Scientist: The target is the methylated-DNA--[protein]-cysteine S-methyltransferase of Bacteroides sp., or possibly one domain of it: MRLSIPEPVYLHEFPTPWGATLMLADKCGRLALCDWTSSRHFGPHLSALSTERHHRITPLLSRTAAELSEYFDGQRRAFDIPLADASTPFMAKVRSALLTIPYGEQTTYKMLAALAGMPAGVRAVARGVALNPLSIIVPCHRVVGSDHSLTGYAGGLSVKEALLNLEAANRL

The starting design is a 63-residue minibinder: QEDELSKEEREELRRLLARIMEHLERYLEEAENNPNSPPGYPEAYRRQRERLKEIARRFFRRQ

This is the structural model for those sequences.
């Protein structure tokens, strides 16, 4: 169990057509959380980051909200948002692999594990995907089962399907 | 060992990387040539392309 680092963090709730996300910026102007408020991992993610919290839209959070608005409008296919470091070297590898999956594409957990440099660790990688604290921006929704089943998603399977359908409709 | 790809997995990864790269090049070309592209948009794709190249180099450095 890891204690939260006592730093001020800045929060902004962003509504989407399929539920609300909470965005969290660290004091260095990097996005540390973007997660569905309905997710079972939401509370644990938030608690791991800080106990001192301020509801204030910062320049970073304003930029993130603008880019998310463009994404949900079908106009943005990649994000240009500085991200706080991943919590562990393992999660950094999972994130790096996720970030290579382009808009409107899908891959399997098996291939994601290979992309992450851990081809024998598919189960561990799948758990890392489920624990992604940066929903949408780090595209864990683009990873599906080898039988093309959606399998799971922090915001729920209907949200995952909606995100995939949005991207399929607007891909080049 | 456990961190090495089988021959079949290596070929599957090769096909995946090629498909992803083709997609990124198409997105980058559109972003660079579209006067309505948001600021920083082509650079987001360039970063994604560089990540992909780095992954490819890791798996295909063999002489």

Colleague: All structures and binding outcomes here are computed, not measured.

Scientist: The first step is R26Y, in the binder's first helix. What does it do to the strength of the complex?

Colleague: It is predicted to weaken it. R26 sits near the target's similarly charged R171, but it also rests against L172 and hydrogen-bonds to its backbone. Tyrosine finds no lasting contact. The binder's neighboring Y27 also loses the target's R77, P102 and Y103, which may account for part of the cost. The starting design remains the baseline.

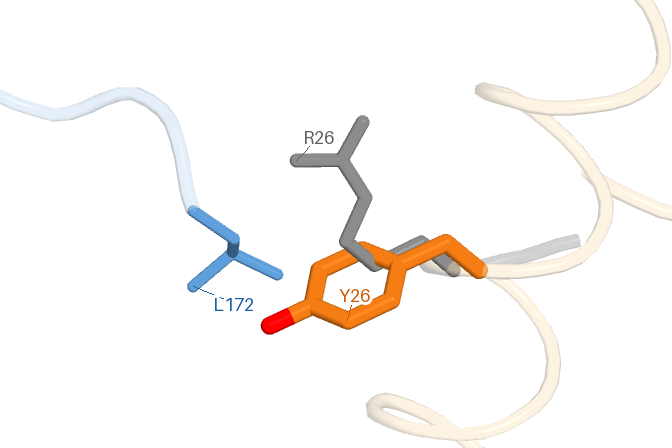
R26Y beside target L172, with the old side chain gray, the new one orange and target residues blue. Here and below, any dashes link polar atoms that lie close in one sampled model; the description keeps to bonds found in a majority of the models.

Scientist: Would you call I20F, in the same helix, better, worse or a tie?

Colleague: Far better, by prediction. Isoleucine touches only the target's P102, while phenylalanine spreads across I101, P102 and E105. The larger, flat ring probably covers this loop more fully, although the binder's Y27 slips off P102. I20F joins the baseline.

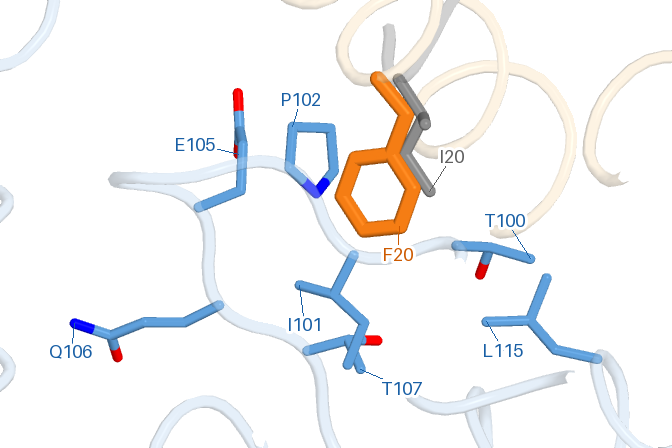
I20F with target residues including I101, P102 and E105.

Scientist: Should I prioritize R26D when choosing binders to make?

Colleague: There's no particular reason to, as predicted binding is unchanged. The short aspartate gives up the backbone hydrogen bond and only grazes the target's L172. That bond seems dispensable here, so tyrosine's penalty on the earlier baseline may owe more to disturbing the binder's Y27. We keep R26.

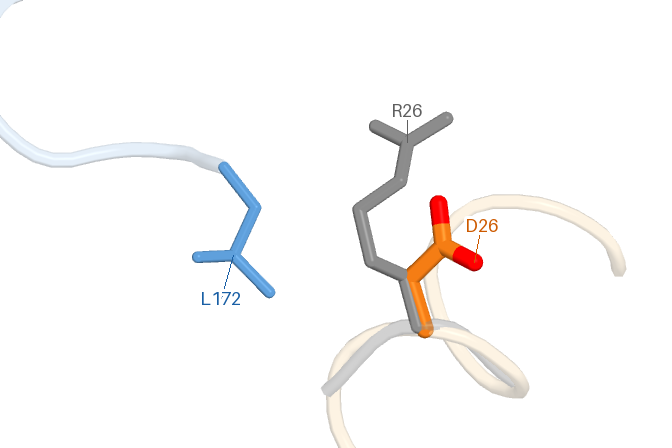
R26D near target L172.

Scientist: Which binds more strongly, L5M or the baseline?

Colleague: They look equivalent in the model. From the binder's opening loop, methionine lies against the target's A114 and P119 just as leucine does. Either nonpolar side chain seems adequate, and L5 stays.

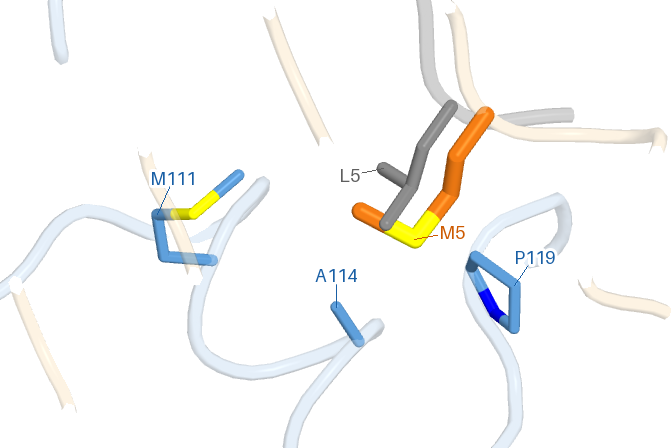
L5M with target M111, A114 and P119.

Scientist: Would you expect E9A, early in the first helix, to help engage the target?

Colleague: No, I'd expect engagement to be unaffected. Alanine loses glutamate's salt bridge to the target's K110 and only skims K110 and M111, while the binder's Y27 picks up target R171. Exposed salt bridges often contribute little because water competes for both charges, which may apply here. E9 stays.

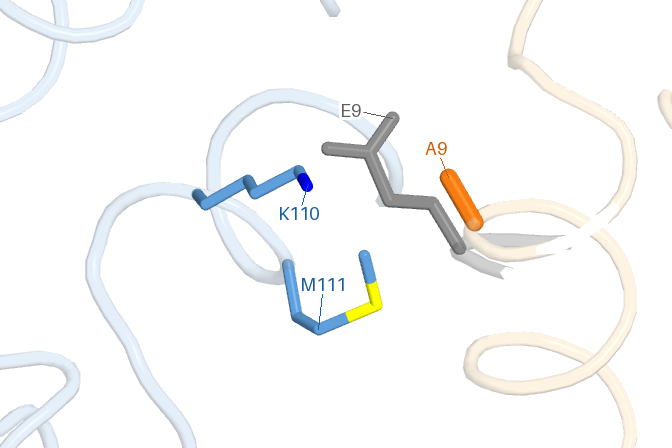
E9A with target K110 and M111.

Scientist: Does binding drop with H23N, further along that helix?

Colleague: No, it holds steady in the prediction. Asparagine preserves histidine's hydrogen bond to the target's E105 and adds contact with P102. Elsewhere, binder L5 leaves target A114 and binder R51 leaves target T100. One neutral hydrogen-bond donor apparently substitutes for another, and the baseline stands.

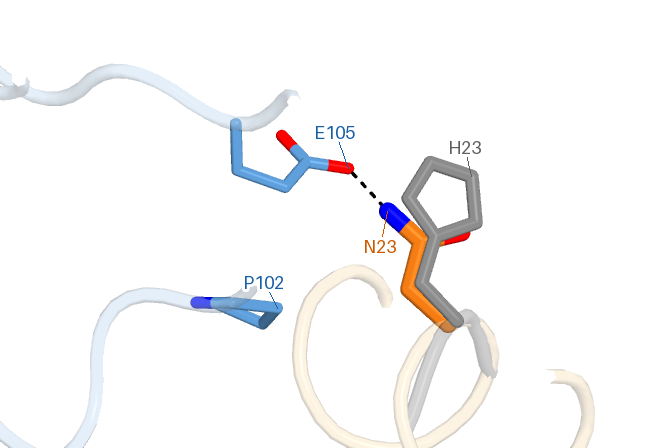
H23N with target P102 and E105.

Scientist: And what does H23R do to the strength of the complex?

Colleague: It strengthens the modelled complex. Arginine forms a salt bridge with the target's E105, lies against P102 and R171, and reaches L172's backbone with a hydrogen bond. The binder's R19 also gains a bond to the backbone of target Q106, and Y27 meets target R171, though E9 loses target K110. Since asparagine only ties, I infer that charge and reach matter, enough to outweigh the positive R171 nearby. H23R is carried forward with I20F.

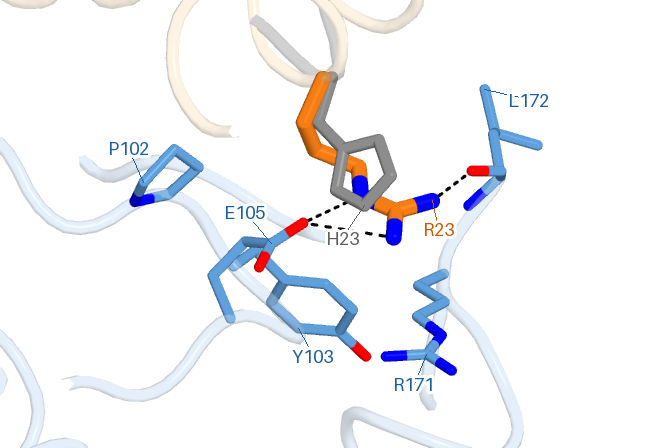
H23R with target residues including P102, E105, R171 and L172.

Scientist: Is L24W, right next door, better, worse or a tie?

Colleague: A predicted tie. Leucine touches the target's P102, and tryptophan adds A78 and T100, hydrogen-bonding to T100's backbone. Other contacts reshuffle, however: binder L13 moves from target L115 to A114, and binder R47 loses its salt bridge to target D80. Gains and losses may cancel, so L24 stays.

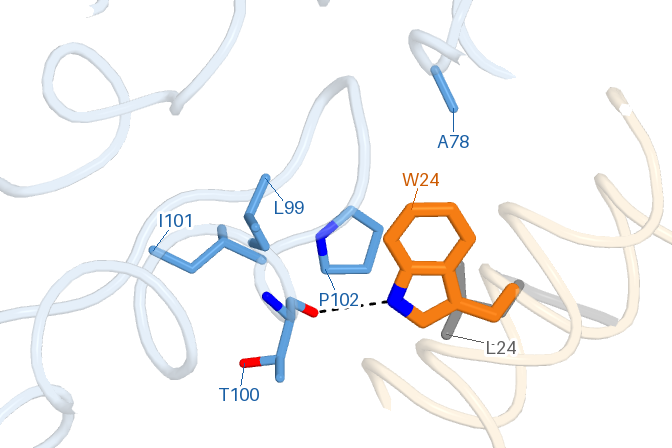
L24W with target residues including A78, T100 and P102.

Scientist: Does D3N, in the opening loop, deserve priority?

Colleague: Not particularly, since computed binding stays level. Aspartate has no stable partner, whereas neutral asparagine settles against the target's P119, and binder E9 regains target K110. These peripheral touches seem to add little, and we keep D3.

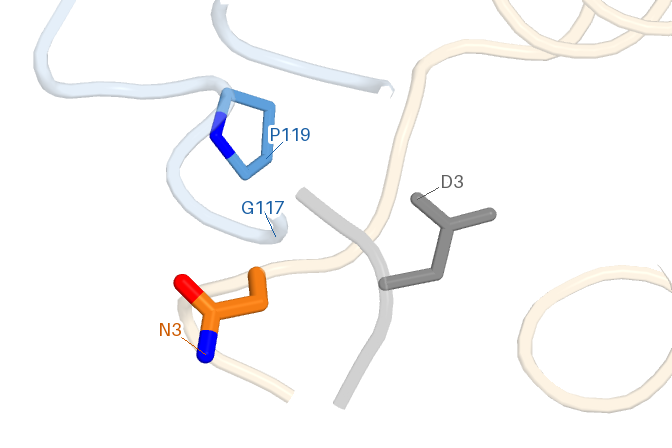
D3N near target G117 and P119, with the old binder laid onto the new pose.

Scientist: How does E9D rank against the baseline?

Colleague: They come out equivalent in the prediction. In this baseline, glutamate only brushes the target's K110 and M111. Aspartate contacts both and forms a salt bridge with K110. Neither removing that bridge earlier nor forming it now matters much, which suggests it is optional. E9 remains.

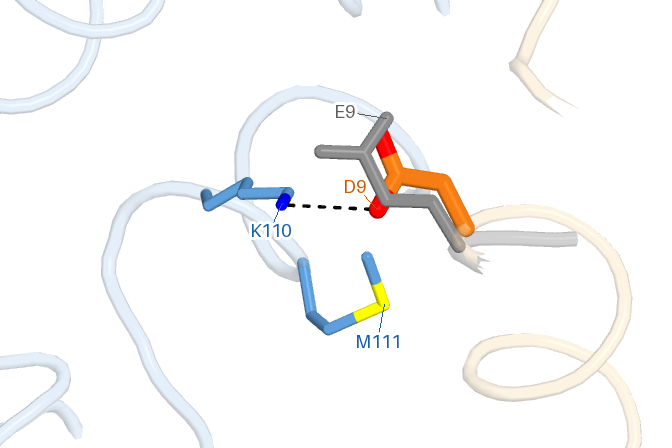
E9D with target K110 and M111.

Scientist: Should E12D, a helical turn further on, help engagement?

Colleague: No, modelled engagement seems unaffected. Both acids rest against the target's M111, and binder E9 regains target K110. Methionine offers no charge to pair with, so the acid's length plausibly matters little. We keep E12.

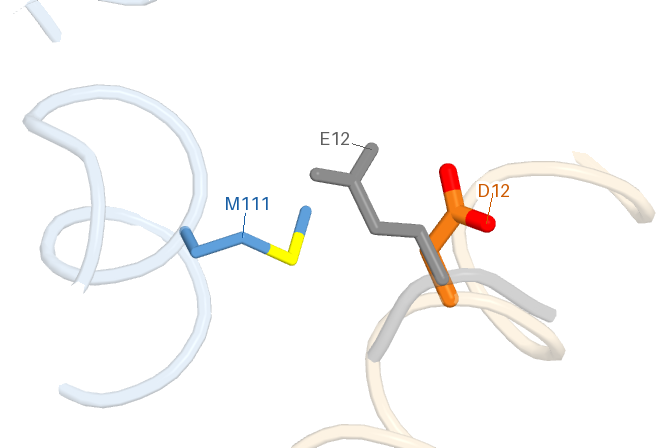
E12D beside target M111.

Scientist: Does P42A, near the start of the second helix, make binding drop?

Colleague: No, it is predicted to hold steady. Neither residue has a lasting contact with the target. Proline is well tolerated in a helix's first turn and alanine favors helices, so both probably suit the spot. P42 stays.

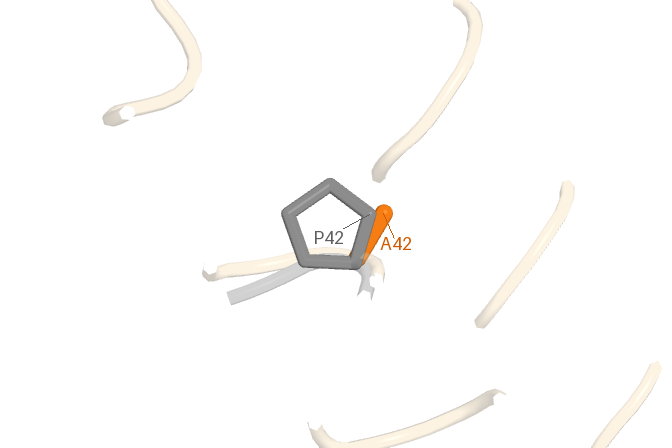
P42A, with no target residue close enough to be drawn.

Scientist: What does I55A, later in that helix, do to the complex?

Colleague: Nothing notable to its predicted strength. Isoleucine sits against the target's T100 and L115, while alanine scarcely reaches L115. The binder's R58 gains a hydrogen bond to L115's backbone, which might compensate for the lost nonpolar contact. The baseline keeps I55.

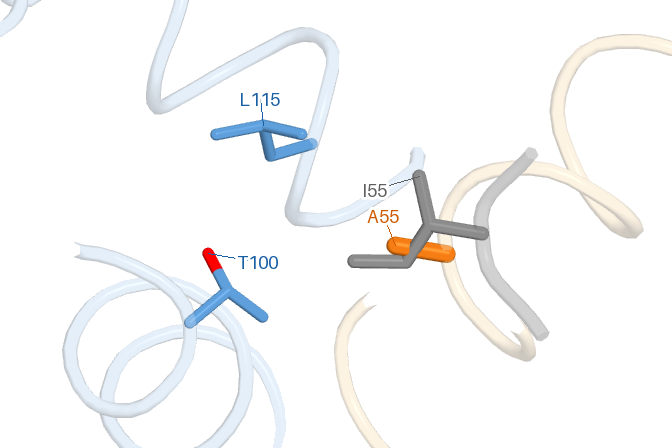
I55A with target T100 and L115.

Scientist: Back in the first helix, is L17F better, worse or a tie?

Colleague: The model gives a tie. Leucine just grazes the target's L115, and phenylalanine makes fuller contact. Binder E9 also gains target K110, and binder R51 gains target S96. The contacts don't explain why this brings no benefit. L17 stays.

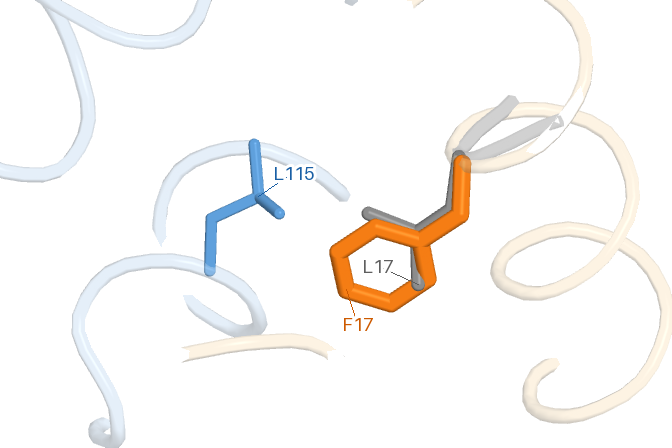
L17F beside target L115.

Scientist: Should I prioritize E4R, in the opening loop?

Colleague: I see no reason to, with predicted binding unchanged. Glutamate only brushes the target's P119, and arginine finds no consistent partner. The charge reversal probably faces mostly solvent, and we keep E4.

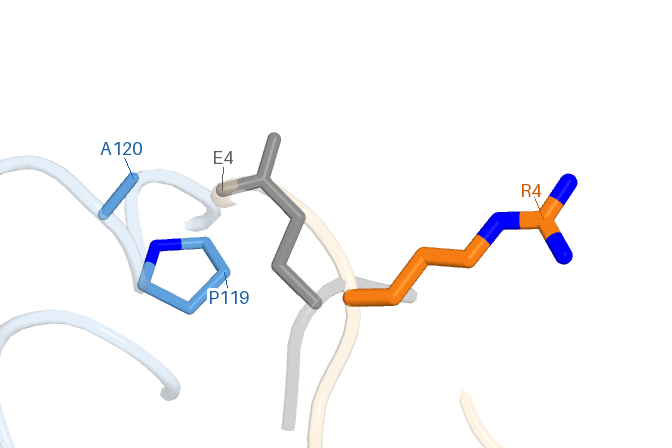
E4R near target P119 and A120.

Scientist: Which is stronger, the baseline or F59L, near the end of the second helix?

Colleague: Neither, according to the model. Phenylalanine leans on the target's A114, which the smaller leucine hardly reaches. The binder's L13 gains contact with A114, perhaps making up the difference, and E9 again meets target K110. F59 stays.

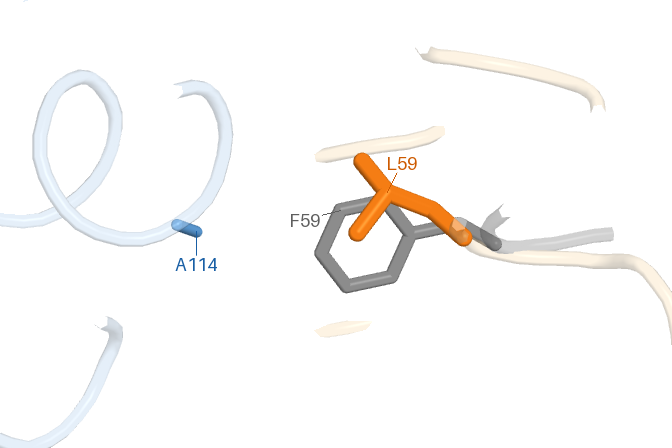
F59L beside target A114.

Scientist: Would you expect help from G40R, in the loop between the helices?

Colleague: No, I'd expect no real effect. Glycine skims the target's D80, but arginine forms no salt bridge there, nor any other lasting contact. Binder L13 and R26 gain target A114 and L172, respectively. The binder's Y41 loses its hydrogen bond to the backbone of target R77 at no evident cost. We keep G40.

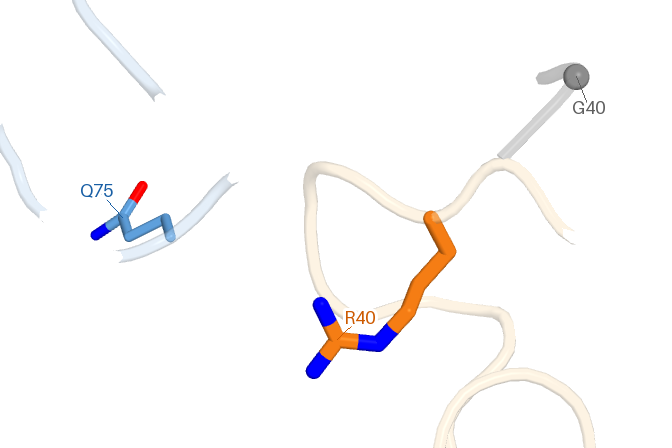
G40R near target Q75, with the old binder laid onto the new pose.

Scientist: Does binding drop with Y41A, at the start of the second helix?

Colleague: No, predicted binding climbs. Tyrosine lies against the target's R76 and A78 and hydrogen-bonds to R77's backbone, while alanine merely grazes R76. But the binder's P38 now rests on R76, the backbone of its P39 hydrogen-bonds to that same arginine, and its E9 regains target K110. My inference is that removing the bulky ring lets the binder's loop settle closer. Y41A joins the baseline.

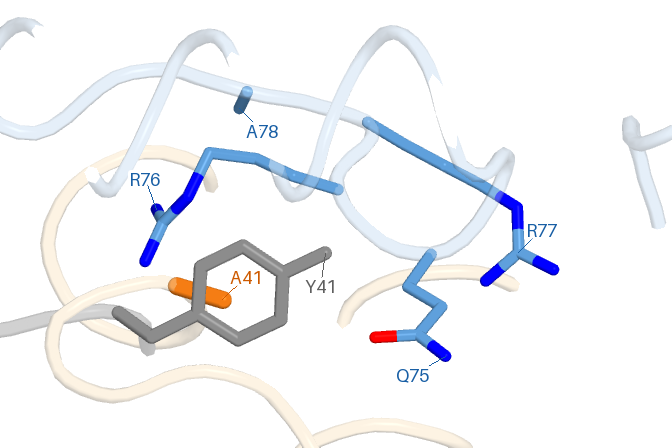
Y41A with target Q75, R76, R77 and A78.

Scientist: What does R49I, midway along the second helix, do to the strength of the complex?

Colleague: Nothing notable in the prediction. Neither the charged nor the nonpolar side chain holds a contact with the target. The binder's neighboring Q48 loses a hydrogen bond to the backbone of target I101, apparently without consequence. R49 stays.

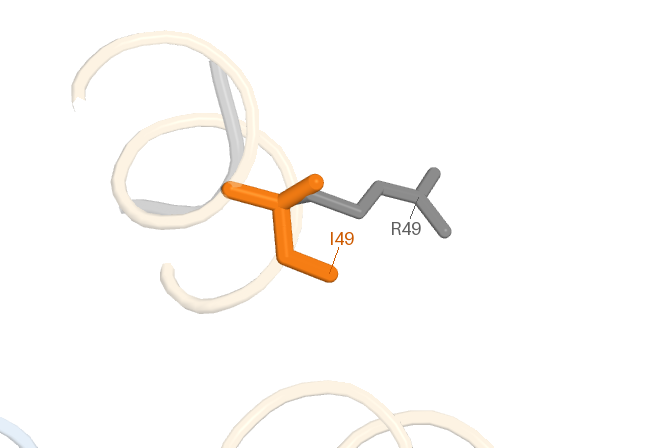
R49I, with no target residue close enough to be drawn.

Scientist: Which design is best overall?

Colleague: The one combining I20F, H23R and Y41A, which is predicted to bind far better than the start, with a confidently modelled interface: QEDELSKEEREELRRLLARFMERLERYLEEAENNPNSPPGAPEAYRRQRERLKEIARRFFRRQ

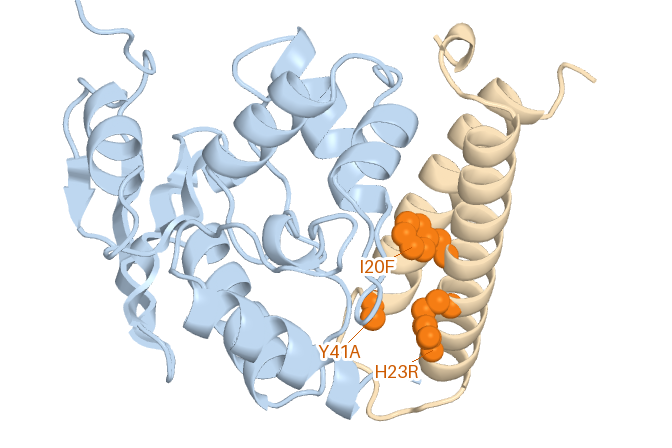
The final complex, with the target pale blue, the binder pale orange and the side chains that differ from the start as orange spheres.

Scientist: So what does this target want from a binder?

Colleague: Above all, the predictions favor covering the target's loop from T100 to E105. That means an aromatic ring at binder position 20 and a long, positive side chain at 23 that pairs with target E105 and reaches L172's backbone. They also favor a small residue at 41, which seems to leave room for the binder's loop to meet target R76.

Around these, binder R19 also pairs with target E105, Y27 spans target R77, Y103, R171 and L172, and Q48 bonds to the loop's backbone. Binder L13 and L16 offer nonpolar surface to target M111 and L115. None of these supporting positions is changed directly, so their importance is inferred from contacts alone.

The predictions argue against tyrosine at binder positions 26 and 41. They show no reward for more bulk at 17 or 24, or for adjusting peripheral charges, and they tolerate smaller side chains at 55 or 59. Extra contacts alone don't reliably improve predicted binding to this target.